A phenylalanine on a surface loop presents its aromatic ring at the site studied here, with a tyrosine, an isoleucine and a proline a little farther along the chain. The target was a lipopolysaccharide-assembly protein from Chitinophagaceae, and its designed partner was a helical minibinder of 85 residues. All structures and binding effects were computed rather than measured, and they may be mistaken.

Target sequence: MLSTGCGIYTTKDVSIDYSKVKTVRIGFIQNKASYINPQLSPRLTDNIQQKVVQFTKLKRVDTDDAHYQIDGYINGYNVTTSGVAGQQAVTNRLTVAVHITFKNTVESDTKEFDISRDFDFPATQSLNQAETQLLESIVRNLTDEIFNRVFSNW

Starting binder sequence: DLHIKMVLKYLLKEGQKYMNQVLQGNLTIEKAEQAIKDISGLIELIQEQKKLVKSKYDLEMLENLERQYKQAKKMYQEKLAELKQ

The predicted pose of the binder on its target:
């Protein structure tokens, strides 16, 4: 295994023409789901901003003339039963769905996509208890997919 | 700036507290009525802060909080109606 660094792995994998694209605006990711945990939107937004600053050469701005613009909202936050064993506790599944809009103002291009991720937890836990353990994983997994869909496959 | 960031942190923490309370299922009429009053005051605080902030980002955070607090208030109102039957 090469030990020369994680920075080379992540920085060189992004698909950005830095001669033309210098700035990015990242909007606040609103919660529009029937969801009551107030921490998810701000933590997801902050994590996306941090990843973009850490893994690209783009400068974050808060203006509508940014070269790249990322906006979105959470539109699904649902729990379903995923497993049963006699009288024993079942497994529950939290599904989190996000809608993302990516604008490339240099190429006058707008792309929209949906992301959905599942997170299982023991049915012996309330959703609130499970969220304490899951929130970091939810934020990280959604951020990684948003980042990859915006910067690695376009 | 630091003042709005402290207010936002407070509002996020209080929002979590009120959500946890309404979901526990041992709510009394008096506690539900007090929570509705307190949440209404916090919504007014949010609305006042929305008039003062300059940052588009902070405004969007306050709009998100307002939506979530209004949802919480509705949940307490529904629980209160159930308890009064």
């Amino acid at each position: 295994m090469l030990s020369t660094g994680c920075g080379i792995y992540t920085t060189k994998d992004v698909s950005i023409d830095y001669s033309k694209v210098k700035t990015v605006r990242i909007g606040f990711i609103q919660n529009k789901a029937s969801y009551i945990n107030p921490q998810l939107s701000p933590r997801l937004t902050d994590n996306i901003q941090q990843k973009v600053v850490q893994f690209t050469k783009l400068k974050r701005v808060d203006t509508d003339d940014a070269h790249y613009q990322i906006d979105g909202y959470i539109n699904g936050y649902n729990v379903t039963t995923s497993g049963v064993a006699g009288q024993q506790a079942v497994t529950n599944r939290l599904t989190v769905a996000v809608h993302i809009t990516f604008k490339n103002t240099v190429e006058s291009d707008t792309k929209e996509f949906d992301i959905s991720r599942d997170f299982d937890f023991p049915a012996t836990q309330s959703l609130n208890q499970a969220e304490t353990q899951l929130l970091e994983s939810i934020v990280r997994n959604l951020t990684d997919e948003i980042f990859n869909r915006v910067f690695s496959n376009w | 700036d630091l003042h709005i960031k402290m207010v936002l942190k407070y509002l996020l923490k209080e929002g979590q507290k009120y959500m946890n309370q309404v979901l526990q299922g041992n709510l009394t009429i008096e506690k539900a009525e007090q929570a509705i009053k307190d949440i209404s005051g916090l919504i007014e605080l949010i609305q006042e802060q929305k008039k003062l902030v300059k940052s588009k980002y902070d405004l969007e955070m306050l709009e998100n909080l307002e939506r979530q607090y209004k949802q919480a208030k509705k949940m307490y109102q529904e629980k209160l109606a159930e308890l009064k039957q």

In the starting model, the binder's first helix lay against target Ile36, Pro38, Pro42 and Asn128, while its third helix ran past target Phe28, Gln30 and Asn31. Each variant was made from the best design up to that point, called the parent sequence.

## Variant 1: positions 60 and 64

Carrying glutamate 60 to aspartate and asparagine 64 to glutamate, the binder formed a weaker predicted interaction than the parent sequence. In the third helix, Glu60 had hydrogen-bonded to the backbone of target Phe28, while Asn64 had rested on that residue and bonded to the backbone of target Asn31. The variant could not be placed reliably on the target. Bonds to a backbone demand precise reach, so either change in side-chain length could have been responsible.

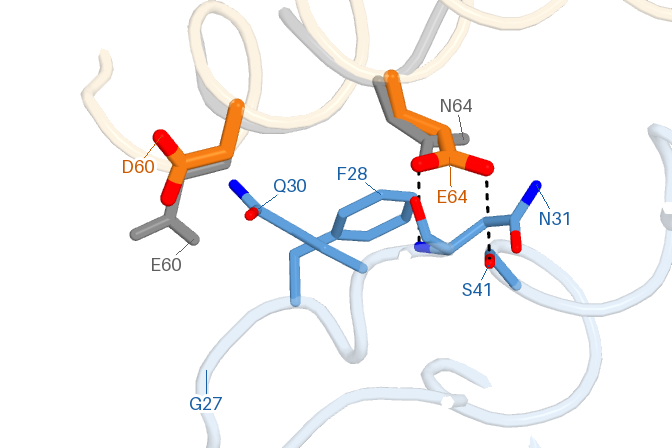
Asparagine 64 to glutamate and glutamate 60 to aspartate near target Phe28, Gln30 and Asn31, with old side chains gray, new ones orange and target residues blue. Dashes in these pictures mark polar contacts in a single prediction; the text goes by what most predictions agree on, which may be fewer bonds.

## Variant 2: position 71

For the binder carrying glutamine 71 to leucine, the computed association was on par with that of the parent sequence. Both side chains reached from the third helix to target Ile36, suggesting that a polar tip was dispensable in this background. The replacement was not kept.

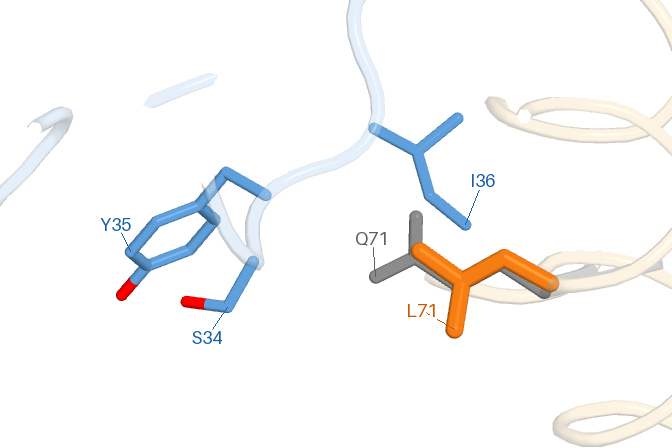
Glutamine 71 to leucine beside target Ser34, Tyr35 and Ile36.

## Variant 3: positions 16 and 23

After glutamine 16 to valine and leucine 23 to asparagine, the binder showed a large gain in predicted affinity. Both replacements lay in the first helix. Val16 preserved the contact with target Pro38, whereas Asn23 only grazed target Asn128, against which the leucine had rested. Binder Lys56 and Tyr57 also gained hydrogen bonds from their backbones to target Asp62.

A compact nonpolar side chain plausibly suited the proline ring better than an amide did, although neither replacement was tested alone. Both entered the parent sequence.

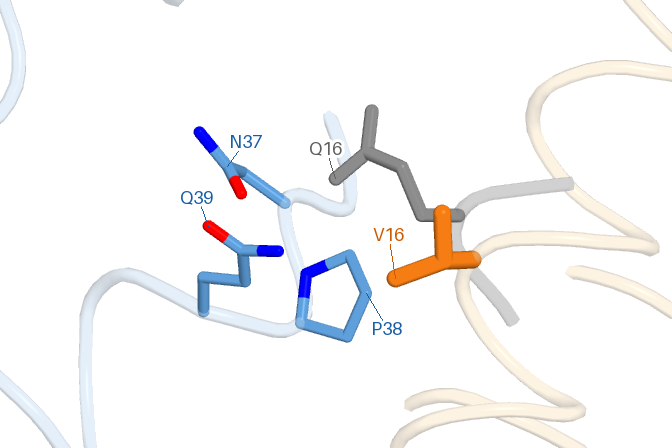
Glutamine 16 to valine beside target Asn37, Pro38 and Gln39.

## Variant 4: positions 16, 60 and 67

The variant combining valine 16 to alanine, glutamate 60 to tyrosine and arginine 67 to lysine was expected to bind less tightly than the parent sequence. Binder Val16 had touched target Pro38, Glu60 had formed a salt bridge with target Arg25, and Arg67 had hydrogen-bonded to target Gln30. None of the new residues held a persistent contact, and the binder sat differently on the target, so the loss could not be traced to one position.

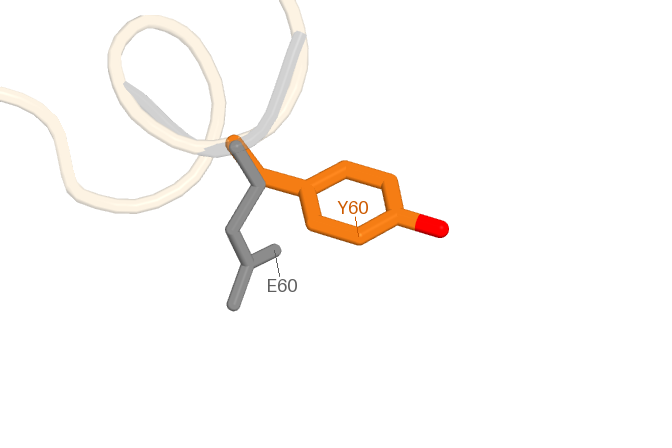
Glutamate 60 to tyrosine, with the old binder superimposed on the new pose and no target residue near enough to draw.

## Variant 5: position 61

Carrying methionine 61 to isoleucine, the binder formed a modelled interaction that roughly matched that of the parent sequence. Either residue leaned from the third helix onto target Phe28. The ring apparently accepted a branched hydrophobic neighbour as readily as a flexible one, and methionine stayed.

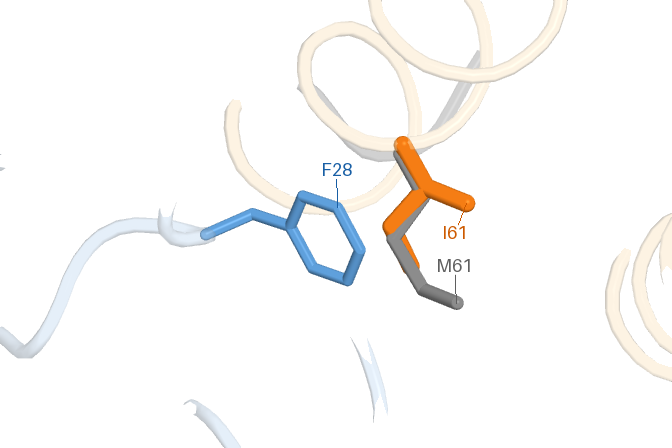
Methionine 61 to isoleucine beside target Phe28.

## Variant 6: positions 55 and 64

For the binder carrying serine 55 to lysine and asparagine 64 to leucine, predicted association was strongly disfavored relative to the parent sequence. Ser55, in a binder loop, had hydrogen-bonded to target Asp62, and Asn64 to the backbone of target Asn31. No dependable arrangement of the complex emerged. Leucine resembles asparagine in size but its side chain cannot form hydrogen bonds, a possible cause that could not be separated from the loop replacement.

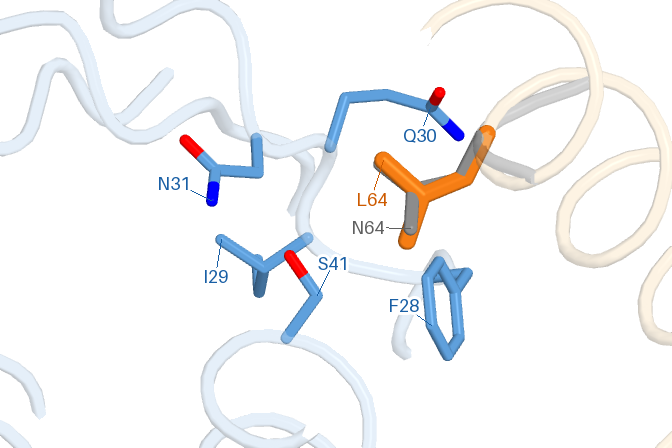
Asparagine 64 to leucine, overlaid on the earlier pose near target Phe28, Gln30 and Asn31.

## Variant 7: positions 55, 60 and 71

After serine 55 to asparagine, glutamate 60 to phenylalanine and glutamine 71 to methionine, the binder showed a large loss in computed affinity. The original side chains had made polar contacts with target Asp62, Arg25 and the Ser34 backbone, respectively. Disturbing these together may have been costly, but the variant's position was too uncertain for new contacts to be assigned.

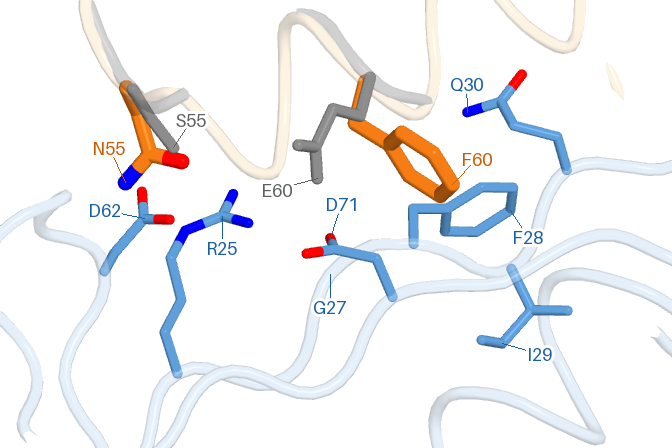
Glutamate 60 to phenylalanine and serine 55 to asparagine, overlaid on the earlier pose near target Arg25, Phe28, Gln30 and Asp62.

## Variant 8: positions 23, 24 and 60

The variant combining asparagine 23 to histidine, glutamine 24 to glycine and glutamate 60 to alanine was predicted to bind far more tightly than the parent sequence. Binder His23 settled against target Asn128 and hydrogen-bonded to target Tyr35, while loop position 24 made no lasting contact before or after. Ala60 gave up the glutamate's salt bridge and hydrogen bonds to lie against target Phe28 and Gln30. Nearby, binder Glu63 gained a hydrogen bond to target Gln30, and Arg67 gained one to the backbone of target Asn31.

Alanine also removed a negative charge close to target Asp71. Relief of that repulsion and the histidine's longer reach could each have helped. All three replacements were carried forward.

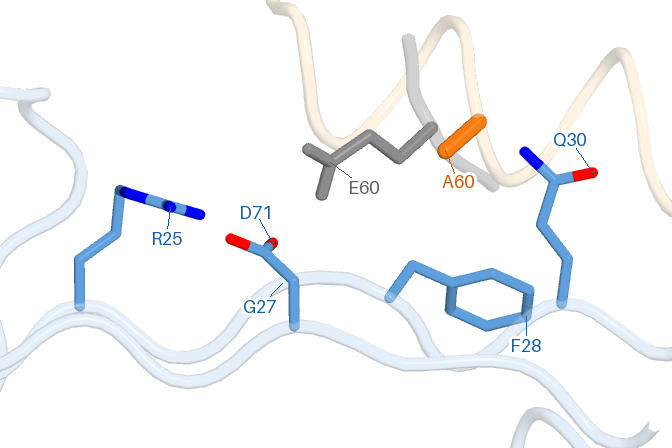
Glutamate 60 to alanine among target Arg25, Phe28, Gln30 and Asp71.

## Variant 9: positions 12, 23 and 68

Carrying leucine 12 to valine, histidine 23 to tyrosine and glutamine 68 to valine, the binder formed a weaker predicted interaction than the parent sequence. Val12 still met target Pro42, and Val68 still met target Ile36 and Pro38. Tyr23 remained against target Asn128 but lacked the histidine's hydrogen bond to target Tyr35. That missing bond, or looser packing by the shorter valines, may have accounted for the decline.

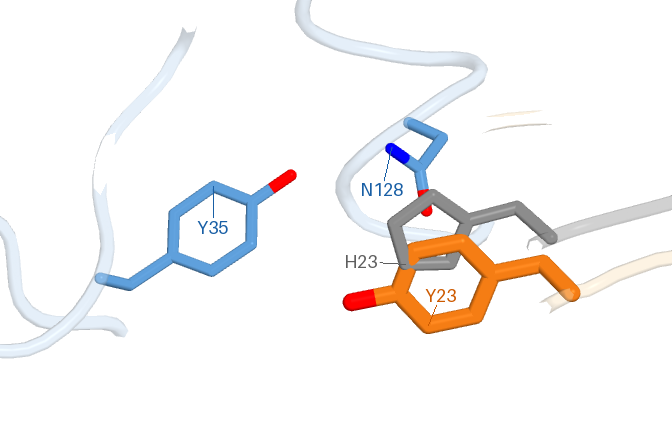
Histidine 23 to tyrosine beside target Tyr35 and Asn128.

## Variant 10: positions 12, 60 and 71

For the binder carrying leucine 12 to tryptophan, alanine 60 to asparagine and glutamine 71 to leucine, modelled association was heavily disfavored. Trp12 reached target Phe28 as well as Pro42, while Asn60 left Phe28 and hydrogen-bonded to target Gln30. Leu71 still touched target Ile36 but lost the bond to its backbone and the contact with target Tyr35. Since Leu71 had been tolerated in variant 2, the other replacements were plausible causes, although the parent sequence had changed since then.

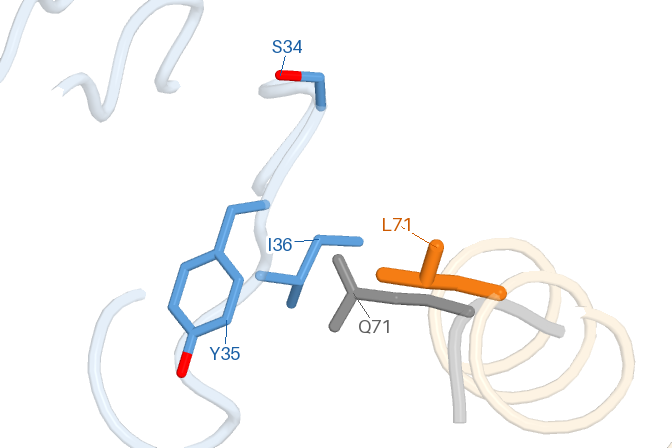
Glutamine 71 to leucine near target Ser34, Tyr35 and Ile36.

## Variant 11: positions 40, 68 and 71

After serine 40 to aspartate, glutamine 68 to phenylalanine and glutamine 71 to asparagine, predicted affinity stayed about level with that of the parent sequence. Position 40, in the binder's second helix, engaged the target in neither form. Phe68 lay against target Tyr35 and Pro38, while the shorter Asn71 kept Tyr35 but no longer reached target Ile36. Gains and losses may have cancelled, and nothing was retained.

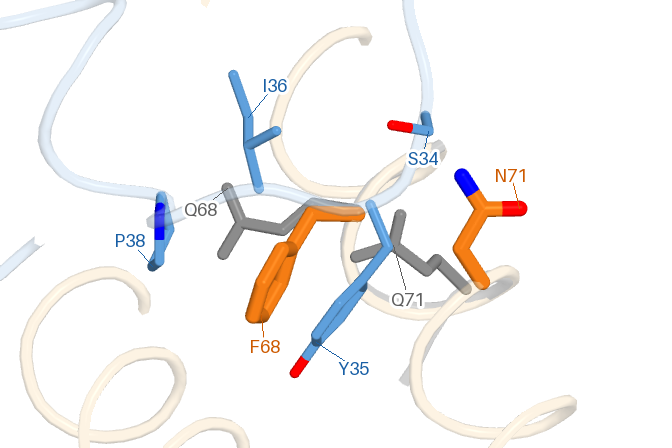
Glutamine 71 to asparagine and glutamine 68 to phenylalanine near target Tyr35, Ile36 and Pro38.

## Variant 12: positions 16 and 64

The variant pairing valine 16 to leucine with asparagine 64 to serine was expected to bind far less tightly than the parent sequence. Despite its greater size, Leu16 merely brushed target Pro38 and Gln39, where valine had fitted closely. Ser64 kept the bond to the backbone of target Asn31 but lost one to target Ser41. Binder Met19 and Gln71 both parted from target Tyr35, suggesting that the poorer fit spread beyond the replaced residues.

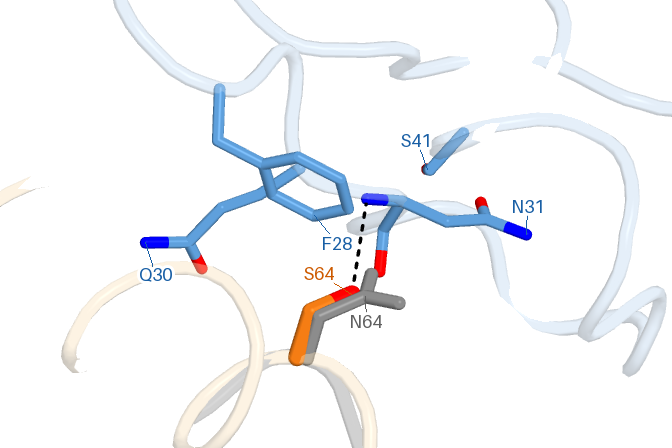
Asparagine 64 to serine among target Phe28, Gln30, Asn31 and Ser41.

## Variant 13: positions 56, 63 and 75

Carrying lysine 56 to methionine, glutamate 63 to histidine and methionine 75 to tryptophan, the binder formed a much weaker computed interaction than the parent sequence. Along the third helix, Met56 lost the salt bridge to target Asp64, and His63 lost the hydrogen bond to target Gln30. Trp75 made fuller contact with target Tyr35, but binder His23 let go of both Tyr35 and Asn128. The added aromatic surface seemingly could not repay these losses.

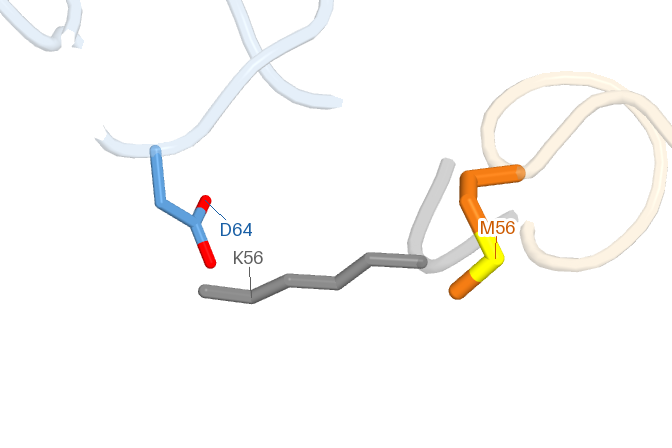
Lysine 56 to methionine beside target Asp64.

## Variant 14: positions 40 and 56

For the binder carrying serine 40 to aspartate and lysine 56 to arginine, predicted association was strongly disfavored. Asp40 again stayed off the interface. Arg56 kept the salt bridge to target Asp64, remained near the positive charge of target Arg25, and added a bond to the backbone of target Asp62. Elsewhere, hydrogen bonds to target Gln30 and Gln49 disappeared as others formed. The contacts did not readily explain so large a loss, though the tolerance of Asp40 in variant 11 cast some suspicion on arginine.

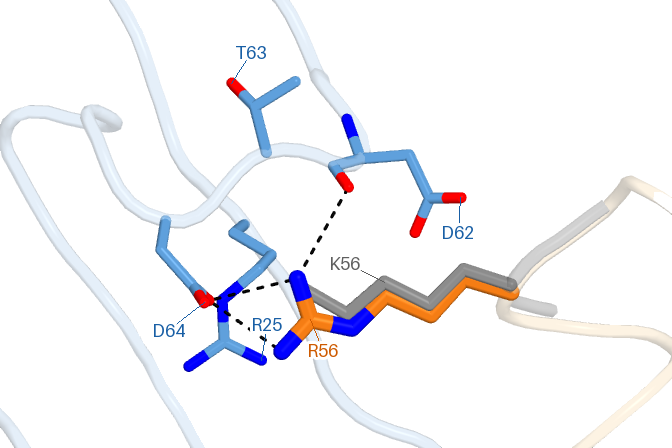
Lysine 56 to arginine near target Arg25, Asp62 and Asp64, with the old binder superimposed on the new pose.

## Variant 15: position 68

After glutamine 68 to phenylalanine, the binder showed approximate parity in modelled affinity with the parent sequence. The ring covered target Ile36 and Pro38, as glutamine had, while binder Leu12 took over from Val16 in touching Pro38. A larger hydrophobic group brought no evident net benefit, and glutamine remained.

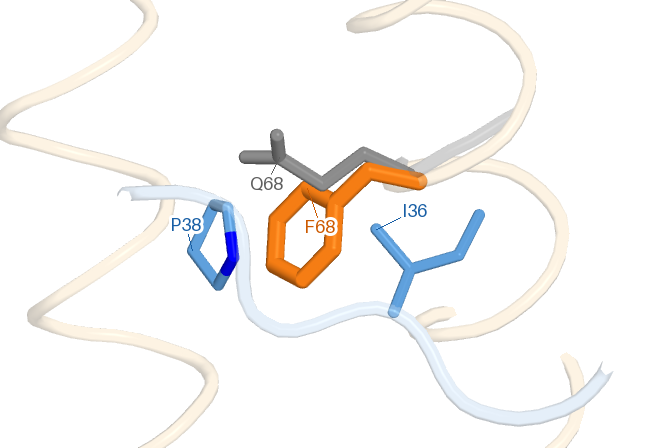
Glutamine 68 to phenylalanine beside target Ile36 and Pro38.

## Variant 16: position 63

Taken alone, glutamate 63 to proline was predicted to make binding far weaker than in the parent sequence. Glu63 had hydrogen-bonded to target Gln30, and the variant found no well-defined position on the target. Proline lacks the backbone hydrogen that a helix needs, so it probably distorted the third helix in addition to removing that contact.

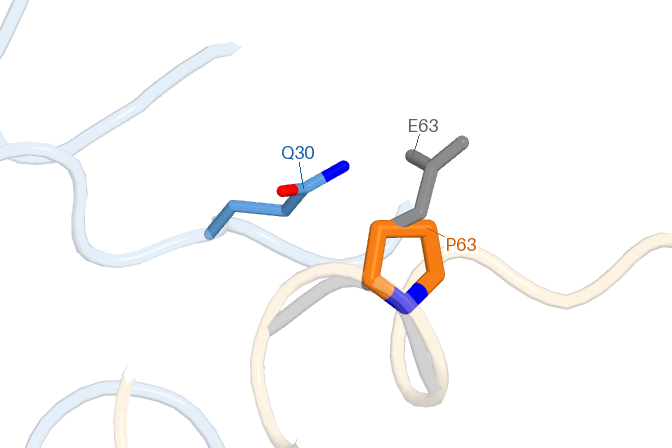
Glutamate 63 to proline, overlaid on the earlier pose beside target Gln30.

## Variant 17: positions 61 and 64

Carrying methionine 61 to leucine and asparagine 64 to methionine, the binder formed a far weaker predicted interaction than the parent sequence. Leu61 kept target Phe28 and added Pro42. Met64 spread across target Phe28, Asn31, Pro38 and Ser41 but made no bond to the Asn31 backbone, and binder His23 lost its target contacts. Because position 61 had earlier accepted isoleucine, removal of the amide at 64 seemed the likelier cause.

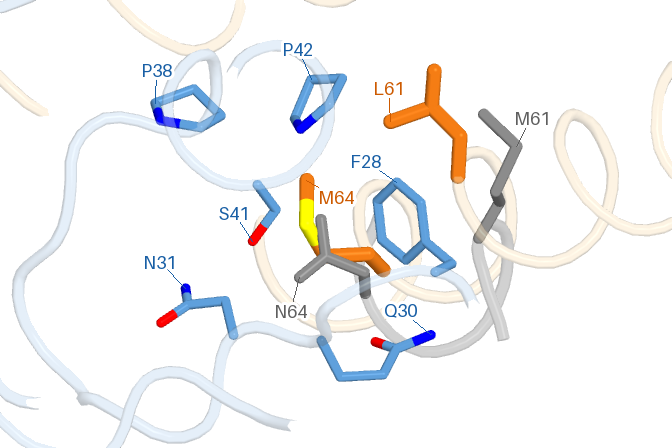
Asparagine 64 to methionine and methionine 61 to leucine among target Phe28, Asn31, Pro38, Ser41 and Pro42.

## Variant 18: position 19

For the binder carrying methionine 19 to histidine, computed association was favored over that of the parent sequence. From the first helix, His19 preserved methionine's packing against target Tyr35 and Pro38 and added a hydrogen bond to Tyr35. Binder His23 relinquished its own bond to that tyrosine, while Met75 came to rest against it. Histidine offers both a flat ring and polar nitrogens, which plausibly suited a partner that is itself aromatic and polar. This replacement joined the parent sequence.

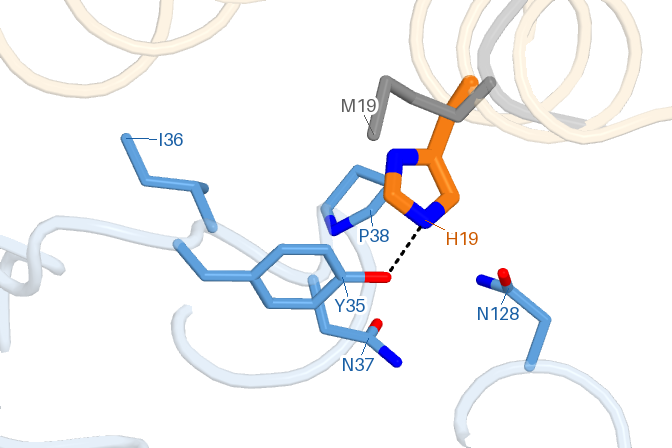
Methionine 19 to histidine near target Tyr35, Pro38 and Asn128.

## Variant 19: positions 60 and 71

After alanine 60 to leucine and glutamine 71 to tyrosine, predicted affinity was about equal to that of the parent sequence. Where alanine had touched target Gln30, Leu60 met target Gly27 and bonded to Gln30 through its own backbone. Tyr71 stayed against target Tyr35 and Ile36 but lost glutamine's bonds to the target backbone. Packing by the larger side chains may have offset the lost bonds, and neither replacement was adopted.

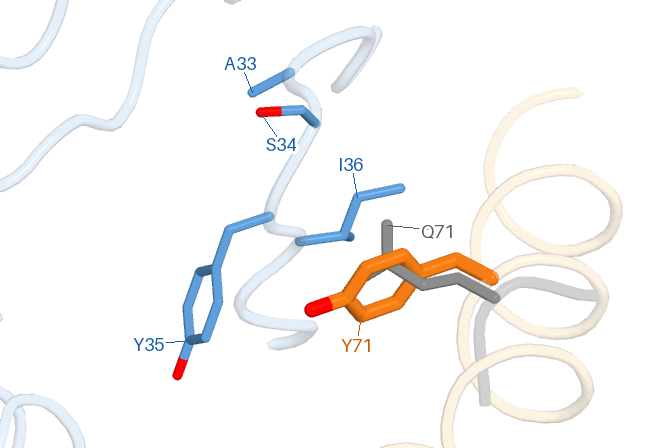
Glutamine 71 to tyrosine beside target Ser34, Tyr35 and Ile36.

## The resulting design

Variant 18 was the best design overall, with predicted binding far stronger than that of the starting binder. It differed from the start by Val16, His19, His23, Gly24 and Ala60.

Final binder sequence: DLHIKMVLKYLLKEGVKYHNQVHGGNLTIEKAEQAIKDISGLIELIQEQKKLVKSKYDLAMLENLERQYKQAKKMYQEKLAELKQ

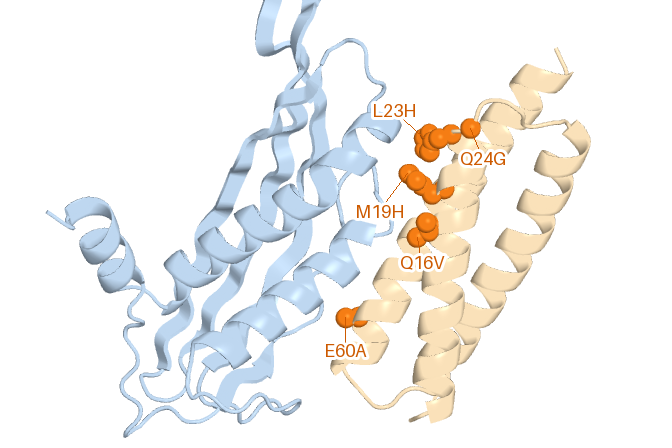
The whole final complex, with the target pale blue, the binder pale orange and side chains that differ from the start as orange spheres.

On the binder's first helix, the predictions favored histidine at 19, packing against and hydrogen-bonding to target Tyr35, the only gain isolated in a single replacement. The better designs also had compact valine at 16 against target Pro38 and Gln39, histidine at 23 against target Asn128, and the original leucine at 12 against target Pro42.

On the third helix, they favored surrounding target Phe28 with binder Tyr57, a hydrophobic residue at 61, and Asn64, whose amide also reached the backbone of target Asn31. Binder Glu63 and Arg67 supplied hydrogen bonds to target Gln30, and Lys56 paired with target Asp64. Alanine suited binder position 60, with leucine tolerated in one combination. Positions 68 and 71, facing target Ile36 and its neighbours, were more permissive.

The predictions argued against proline within the third helix. They also disfavored every variant that replaced binder Asn64, Lys56, Leu12 or Val16, or put an aromatic ring at 60, although those replacements always came with others. Overall, this target favored closely fitting side chains that kept hydrogen bonds to its loop, and extra hydrophobic bulk brought no predicted gain.